Side-chain substitutions in a nanobody against a DUF393 protein

The target is the DUF393 domain-containing protein of a Rhodospirillaceae bacterium.

Target sequence: MEKTCETVTYYNGACPVCRAGIAQTRRQAEAKGADGMAWIDVSQDPGVLDPLGLQLDPVKKRLHVLDADGTMQIGVDAAITLWRAIPGQGWKARVVSTPGIYHLGRLWYDHVLAPALFWWNRRNGR

Starting nanobody, numbered sequentially along the chain: QVKLQESGGGLVQPGGSLRLSCASSVPLSNFHVTGWYRQAPGKQRELVAGIIKGGGTNYADSVKGRFTISRDDAKNTVFLQMNSLTTEDTAVYYCNAYAVRSDRAYQYWGQGTQVTVSS

Structure prediction before any mutation:
């Protein structure tokens, strides 16, 4: 019997920082009894991306989350989606969704954090 | 157990149309993505189209504008409408679905249906 998954997170498990952040988020979700979340390490199973129309390098660069509505959320939006899906984490989604904070966070994520981690992982063969 | 059953294949003239169906033994909501692959003789299997459970679609460049993927959750069926067919579309077409559980994606395949485009 296949269980319905409401939220699917695609992350780069070869990235130690990314893996650690996802592991912590997953532990928080499991501690709260959140069902219907799945966590797919694309470094181990890149073929899962083909029918989604996603390329591996963009997914390695920015977090991708398929939400319960079936929309692919990327980067800061992916983080917001996860926080909304985990009981007790919704306040983080509300704070980051505030228009000023959202835009600054998105600029920082897209132009600083994501490129730096991606380059660092590339230099280390990840 | 999960079973995917294709139907609708056959012989068609160039320029013709064909509609493939893939019936699922479980609700389509169990899959995060479903789709179609094809394999021509002597070639590697290639993605044709995919549809996620929210309705977003993805197509191979070679079929964009000619093929349309859709799903009917009430009938547990995924469709591929194929228009403006050419001989290069001749292949066995496979229904495919991914179910995601915890940290694994499980892939399921149908048996395939032959599509032949010939004058």
């Amino acid at each position: 019997m296949e269980k319905t998954c409401e939220t699917v997170t695609y992350y780069n498990g070869a990235c130690p920082v990314c893996r650690a952040g996802i592991a912590q988020t997953r532990r928080q979700a499991e501690a709260k009894g959140a069902d219907g979340m799945a966590w797919i390490d694309v470094s181990q199973d890149p073929g899962v991306l083909d029918p989604l129309g996603l390329q591996l390098d963009p997914v390695k660069k920015r977090l991708h989350v398929l939400d319960a509505d079936g929309t692919m959320q990327i980067g800061v939006d992916a983080a917001i989606t996860l926080w909304r899906a985990i009981p007790g984490q919704g306040w983080k989604a509300r704070v980051v969704s505030t228009p000023g904070i959202y835009h600054l966070g998105r600029l920082w994520y897209d132009h600083v954090l994501a490129p730096a981690l991606f380059w660092w992982n590339r230099r280390n063969g990840r | 157990q999960v079973k995917l059953q294709e139907s609708g294949g056959g012989l068609v003239q160039p320029g013709g149309s064909l509609r493939l169906s893939c019936a699922s033994s479980v609700p389509l909501s169990n899959f995060h993505v479903t789709g179609w692959y094809r394999q021509a003789p002597g070639k590697q299997r290639e993605l044709v189209a995919g549809i996620i459970k929210g309705g977003g679609t993805n197509y191979a460049d070679s079929v964009k504008g000619r093929f349309t993927i859709s799903r009917d959750d009430a009938k547990n069926t995924v469709f591929l409408q194929m228009n403006s067919l050419t001989t290069e579309d001749t292949a066995v077409y496979y229904c495919n679905a991914y179910a995601v559980r915890s940290d694994r994606a499980y892939q399921y395949w149908g048996q395939g249906t032959q599509v032949t485009v010939s004058s």

All structures and binding effects described here are computed, and however plausible, none has been measured.

The first candidate changes A to S at position 99, in CDR3, and scores level with the starting design, which remains the template. Alanine has no consistent partner on the target, and serine only grazes target T4. The added hydroxyl appears to find little to do.

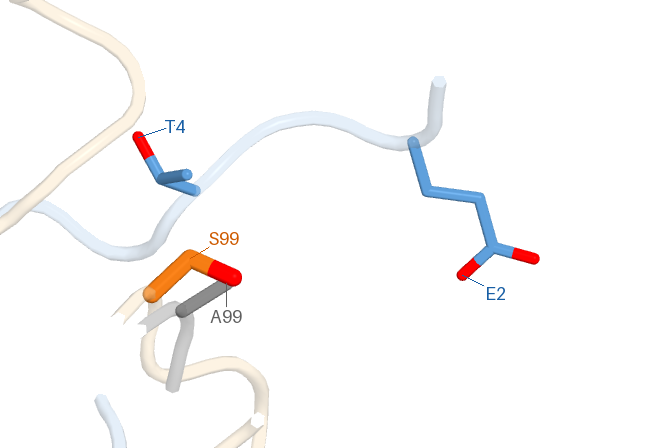
A to S at position 99, with the old side chain in gray, the new one in orange and target E2 and T4 in blue. These views use one predicted model apiece and draw its polar contacts as dashes; the text counts only contacts that most of the models share.

Changing G to D at position 50, in CDR2, gives a candidate that scores far below the template. The glycine lies just against target P51, and with aspartate the binder cannot be placed reliably. A charged group may not fit beside the proline ring, although there are no new contacts to confirm this.

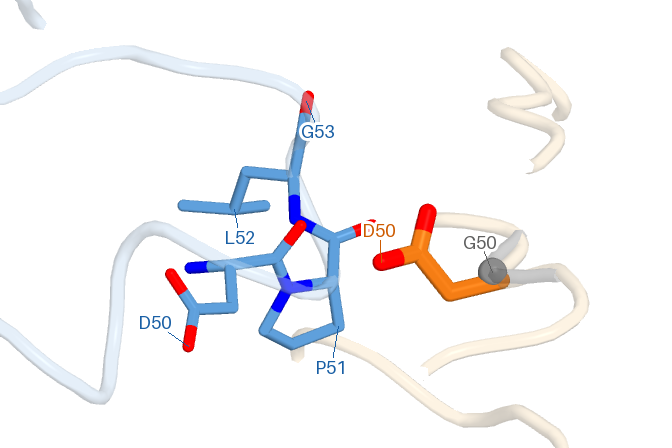
G to D at position 50, laid onto the template's pose, with target D50, P51, L52 and G53.

The next candidate combines N to S at position 30, in CDR1, with R to Y at position 101, in CDR3, and scores above the template. Position 30 gives up a hydrogen bond to the backbone of target E2. Where the arginine only brushed the target's N-terminal segment, the tyrosine rests against target K3, whose long side chain can suit an aromatic face. Binder G54 and Y98 also gain hydrogen bonds to the backbones of target D69 and V48, respectively, while binder V33 and N58 lose packing. Neither substitution can be credited alone, and both enter the template.

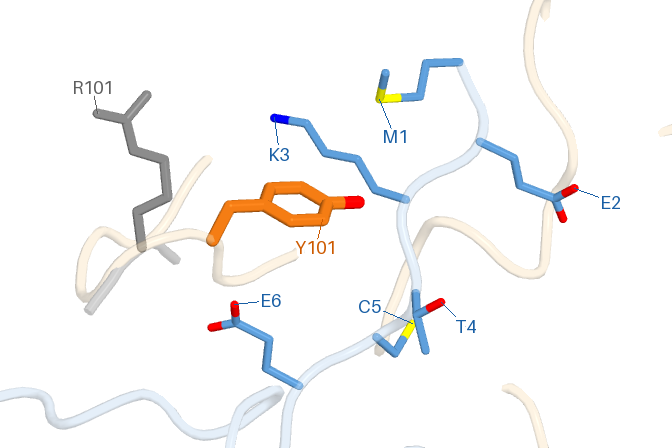
R to Y at position 101, with target residues M1 through E6.

With H to P at position 32, in CDR1, the design scores below the template. The histidine lies against target C5, V8 and L66 and hydrogen-bonds to the backbone of E6. Proline keeps only a faint contact with L66, the pose shifts, and binder Y98 loses its hydrogen bonds. Proline's short reach and constrained backbone could both contribute.

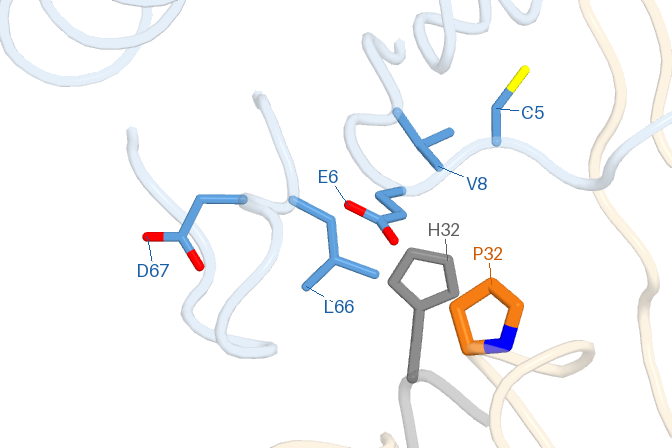
H to P at position 32, with target C5, E6, V8 and L66.

The substitution of V to L at position 100, in CDR3, also scores below the template. Valine fits against target strand residues V8 and I40. Leucine retains V8 and gains a backbone hydrogen bond with target C5, but it leaves I40, and in the shifted pose binder Y98 loses its bond to target Y10. This hydrophobic patch seems to prefer the more compact shape.

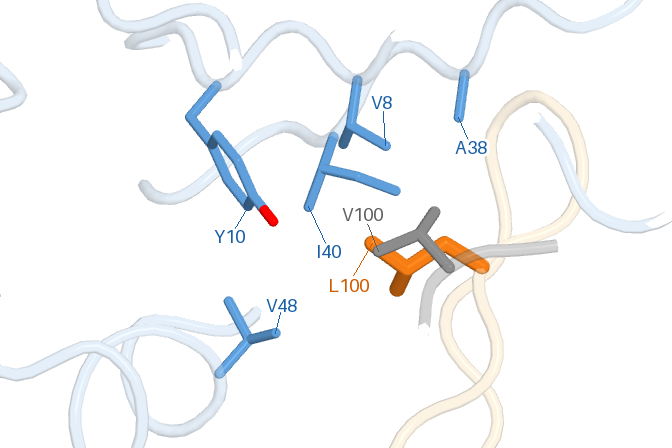
V to L at position 100, with target V8, Y10, A38 and I40.

A candidate with Y to F at position 98, in CDR3, scores below the template. The tyrosine hydrogen-bonds to target Y10 and the backbone of V48 while its ring meets P51 and L52. Phenylalanine still finds nonpolar contact, with target V48 and P51, but cannot form those bonds. The binder moves, and its D103 parts from target W39. Since the residues differ only by a hydroxyl, that group probably helps fix the binder's orientation.

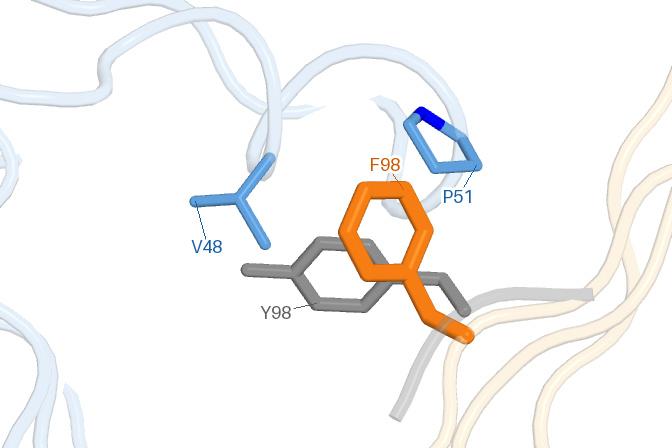
Y to F at position 98, with the old binder laid onto the new pose beside target V48 and P51.

Changing A to M at position 105, in CDR3, scores below the template as well. Either side chain sits against target V48, so the larger one gains no new partner. Elsewhere, binder G54 loses its backbone bond to target D69 while V33 and N58 of the binder regain packing. These mixed changes give no clear cause.

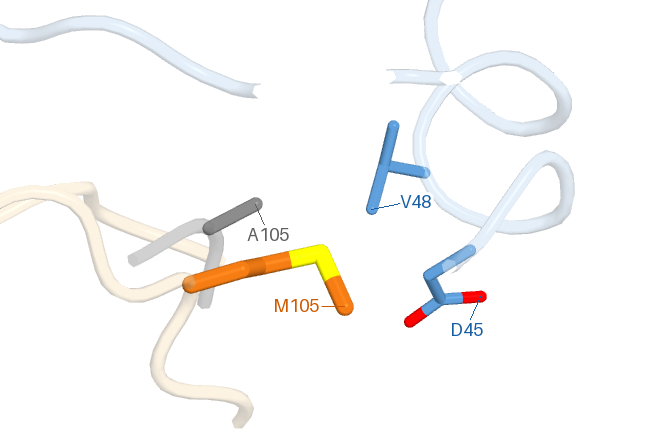
A to M at position 105, with target D45 and V48.

Together, H to Y at position 32 and S to K at position 102, in CDR3, score far below the template. The histidine was nestled among target C5, V8 and L66, and the serine lightly touched target E6. The candidate yields no dependable pose. A larger ring might crowd the histidine's site, but the lysine could equally be responsible.

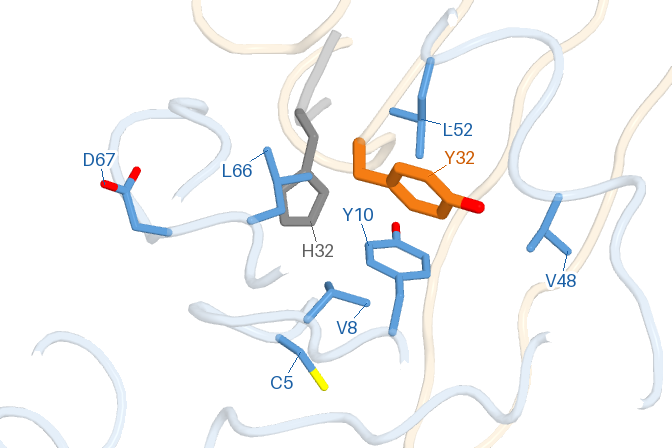
H to Y at position 32, with target C5, V8, Y10 and L66.

With R to W at position 104, in CDR3, the candidate scores below the template. Arginine only skims target I40, and tryptophan does no more than skim I40 and E2. Meanwhile, neighbouring binder D103 loses its hydrogen bond and packing with target W39. The bulky ring may disturb the loop without finding a seat of its own.

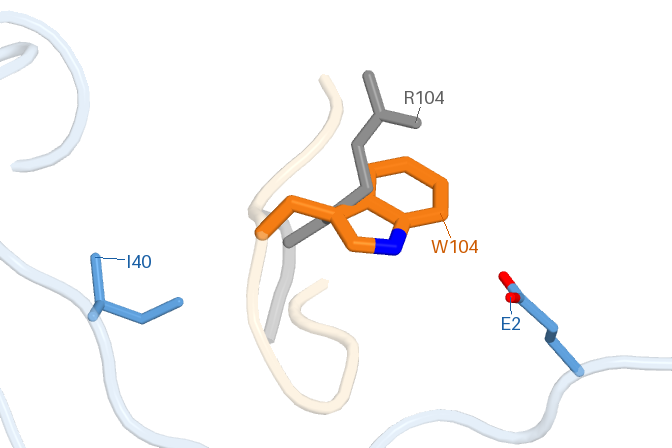
R to W at position 104, with target E2 and I40.

The substitution of G to E at position 56, in CDR2, scores above the template and is carried forward. Neither residue holds a lasting contact with the target. Binder V33 gains packing against target P51 and L52, and binder Y98 against target V48, while the bond from binder G54 to target D69 is lost. Similar changes accompany lower-scoring candidates, so the contacts do not explain the gain.

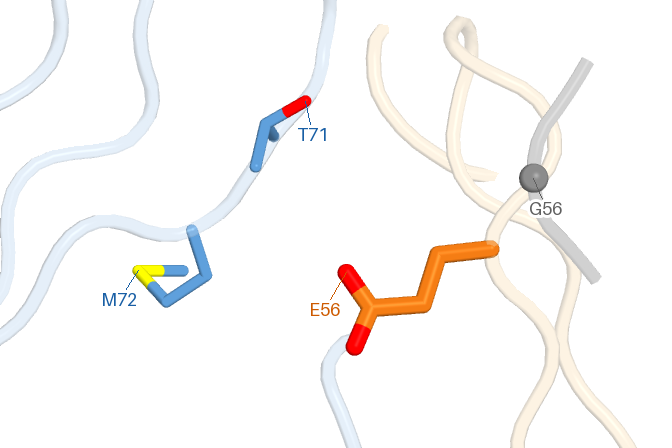
G to E at position 56, with target T71 and M72.

Pairing Y to R at position 101 with Y to F at position 108, both in CDR3, gives a design that scores below the template. Binder Y101 now rests on target T4, whereas arginine only grazes target K3 and A38. Position 108 loses a marginal contact with target M1. A looser hold on the N-terminal segment is a possible cause, but the substitutions cannot be separated.

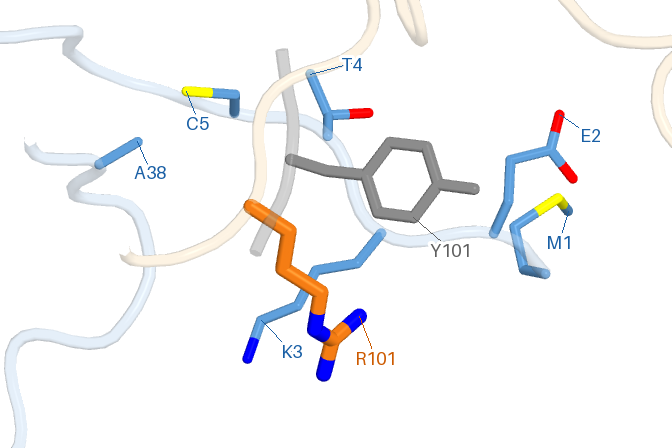
Y to R at position 101, with target K3, T4 and A38.

A candidate with V to A at position 33, in CDR1, scores above the template and replaces it. Valine presses against target P51 and L52, which alanine scarcely reaches. CDR2, however, rearranges its contacts: binder I52 moves from target G70 to target L52, binder K53 settles against G70, and binder G54 forms a backbone hydrogen bond with it. The smaller side chain may give up local contact and so let the adjacent loop seat better.

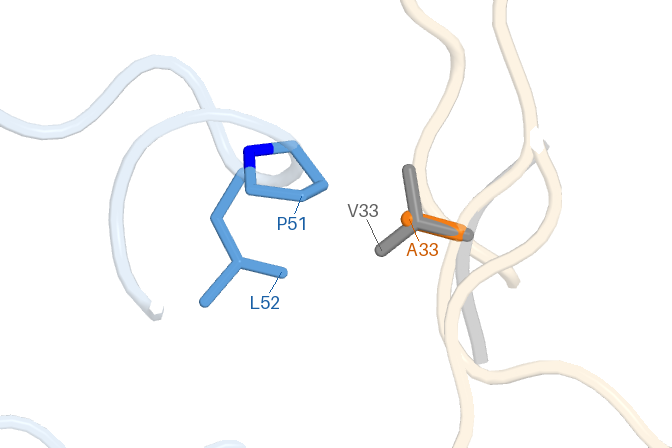
V to A at position 33, with target P51 and L52.

Changing H to N at position 32 scores about even with the template and is not kept. Histidine contacts target T4, V8 and L66 and bonds to the backbone of C5, while asparagine retains only L66. Binder V100 and Y101 lose contacts too, but binder K53 gains packing with target C5 and D69 and a hydrogen bond to the backbone of A68. The gains and losses appear to cancel.

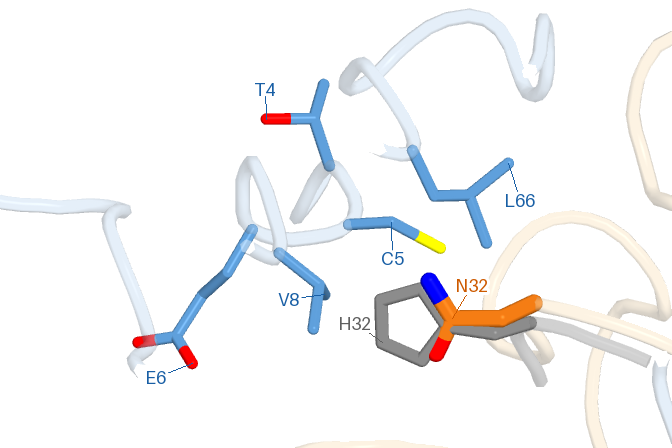
H to N at position 32, with target T4, C5, V8 and L66.

The combination of N to M at position 96 and R to V at position 104, both in CDR3, scores below the template. Methionine makes fuller contact with target P51 than asparagine does, and valine, like arginine, hardly meets target I40. The contacts leave the decline unexplained, though they show that added packing is no guarantee of a better design.

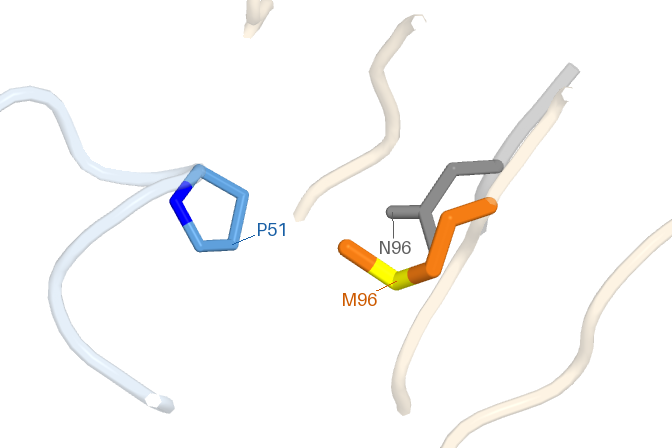
N to M at position 96, with target P51.

Restoring the starting residues through S to N at position 30 and Y to R at position 101 scores on a par with the template, which stays unchanged. Position 30 goes from a light touch on target T4 to a backbone hydrogen bond with it. Tyrosine lies along target E2, K3 and T4, while arginine drops T4 but forms a salt bridge with E2. The earlier advantage of serine and tyrosine thus seems to depend on the rest of the binder.

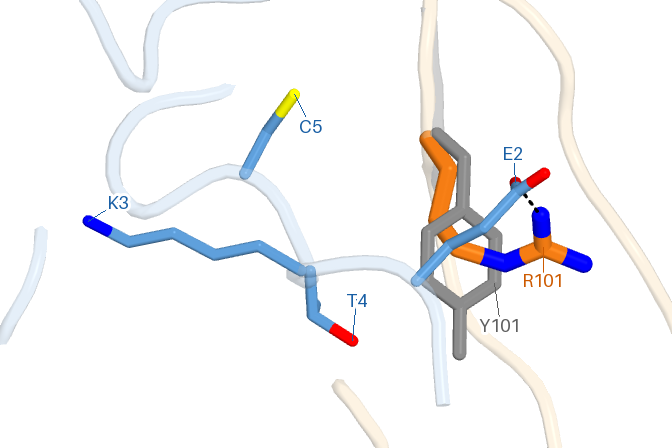
Y to R at position 101, with target E2, K3, T4 and C5.

With Y to V at position 98, the design scores far below the template. Valine cannot reproduce the tyrosine's hydrogen bonds to target Y10 and V48, and the packing across target V48, P51 and L52 dwindles to glancing contact. Binder D103 again separates from target W39. The fall is larger than with phenylalanine on an earlier template, suggesting that the ring matters as well as the hydroxyl.

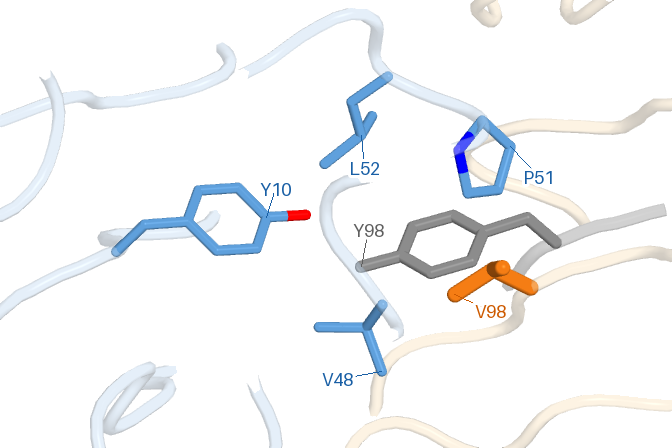
Y to V at position 98, with target Y10, V48, P51 and L52.

A candidate joining H to N at position 32 with I to L at position 52, in CDR2, scores above the template, and both substitutions are kept. Asparagine lies against target C5 and L66, giving up the histidine's hydrogen bond and its contacts with T4 and V8. Binder K53 again engages target C5, A68 and D69. The new leucine meets target L52, as isoleucine did. Because asparagine alone made little difference on this template, the gain points to leucine, alone or in concert with it, perhaps because its branching fits the nonpolar surface better.

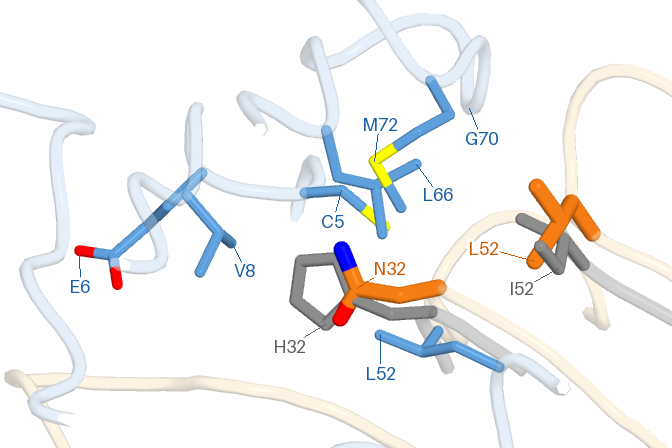
H to N at position 32 and I to L at position 52, with target C5, L52, L66 and G70.

The substitution of Y to K at position 98 scores far below the template. No trustworthy pose emerges to replace the one in which tyrosine bonds to target Y10 and V48 and covers P51 and L52. A flexible, charged chain is probably a poor match for this largely nonpolar site.

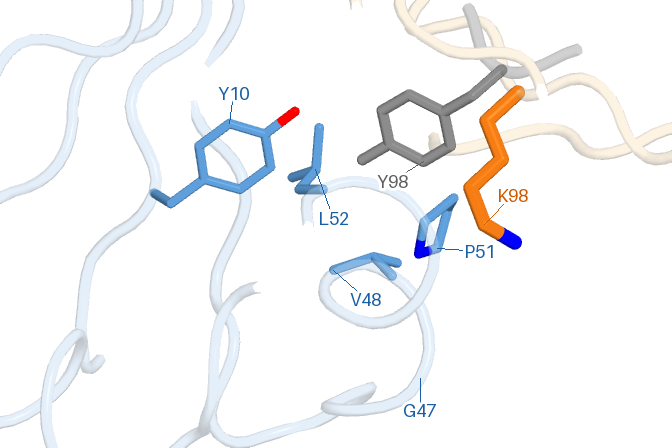
Y to K at position 98, with target Y10, V48, P51 and L52.

The best design overall carries S30, N32, A33, L52, E56 and Y101. It scores far above the starting nanobody, and its interface is predicted with confidence.

Final sequence: QVKLQESGGGLVQPGGSLRLSCASSVPLSSFNATGWYRQAPGKQRELVAGILKGGETNYADSVKGRFTISRDDAKNTVFLQMNSLTTEDTAVYYCNAYAVYSDRAYQYWGQGTQVTVSS

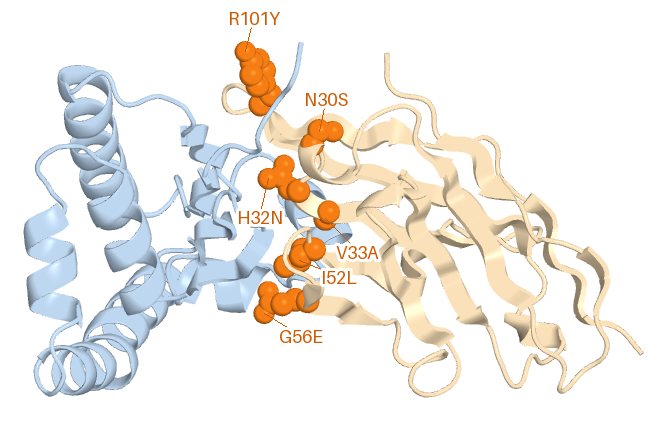
The whole final complex, with the target in pale blue, the binder in pale orange and the side chains that differ from the start as orange spheres.

Against this target, the predictions favor above all a tyrosine at binder position 98, with its ring on target V48, P51 and L52 and its hydroxyl bonded to Y10 and the V48 backbone. They favor compact nonpolar residues nearby, with binder V100 on target V8 and I40 and binder A105 on target V48. Binder D103, never itself varied, forms a modelled salt bridge with target R26 and also holds W39.

In the other loops, the predictions favor alanine at binder position 33 and leucine at 52, paired with asparagine at 32 against target C5 and L66. In this arrangement binder K53 and G54 bond to the backbone of the target loop from A68 to G70. Glutamate at binder position 56 is favored without a direct contact, while the preference at 30 and 101 depends on context. The predictions argue against replacing binder Y98, against aspartate at 50 or proline at 32, and against the added bulk of leucine at 100, tryptophan at 104 or methionine at 105.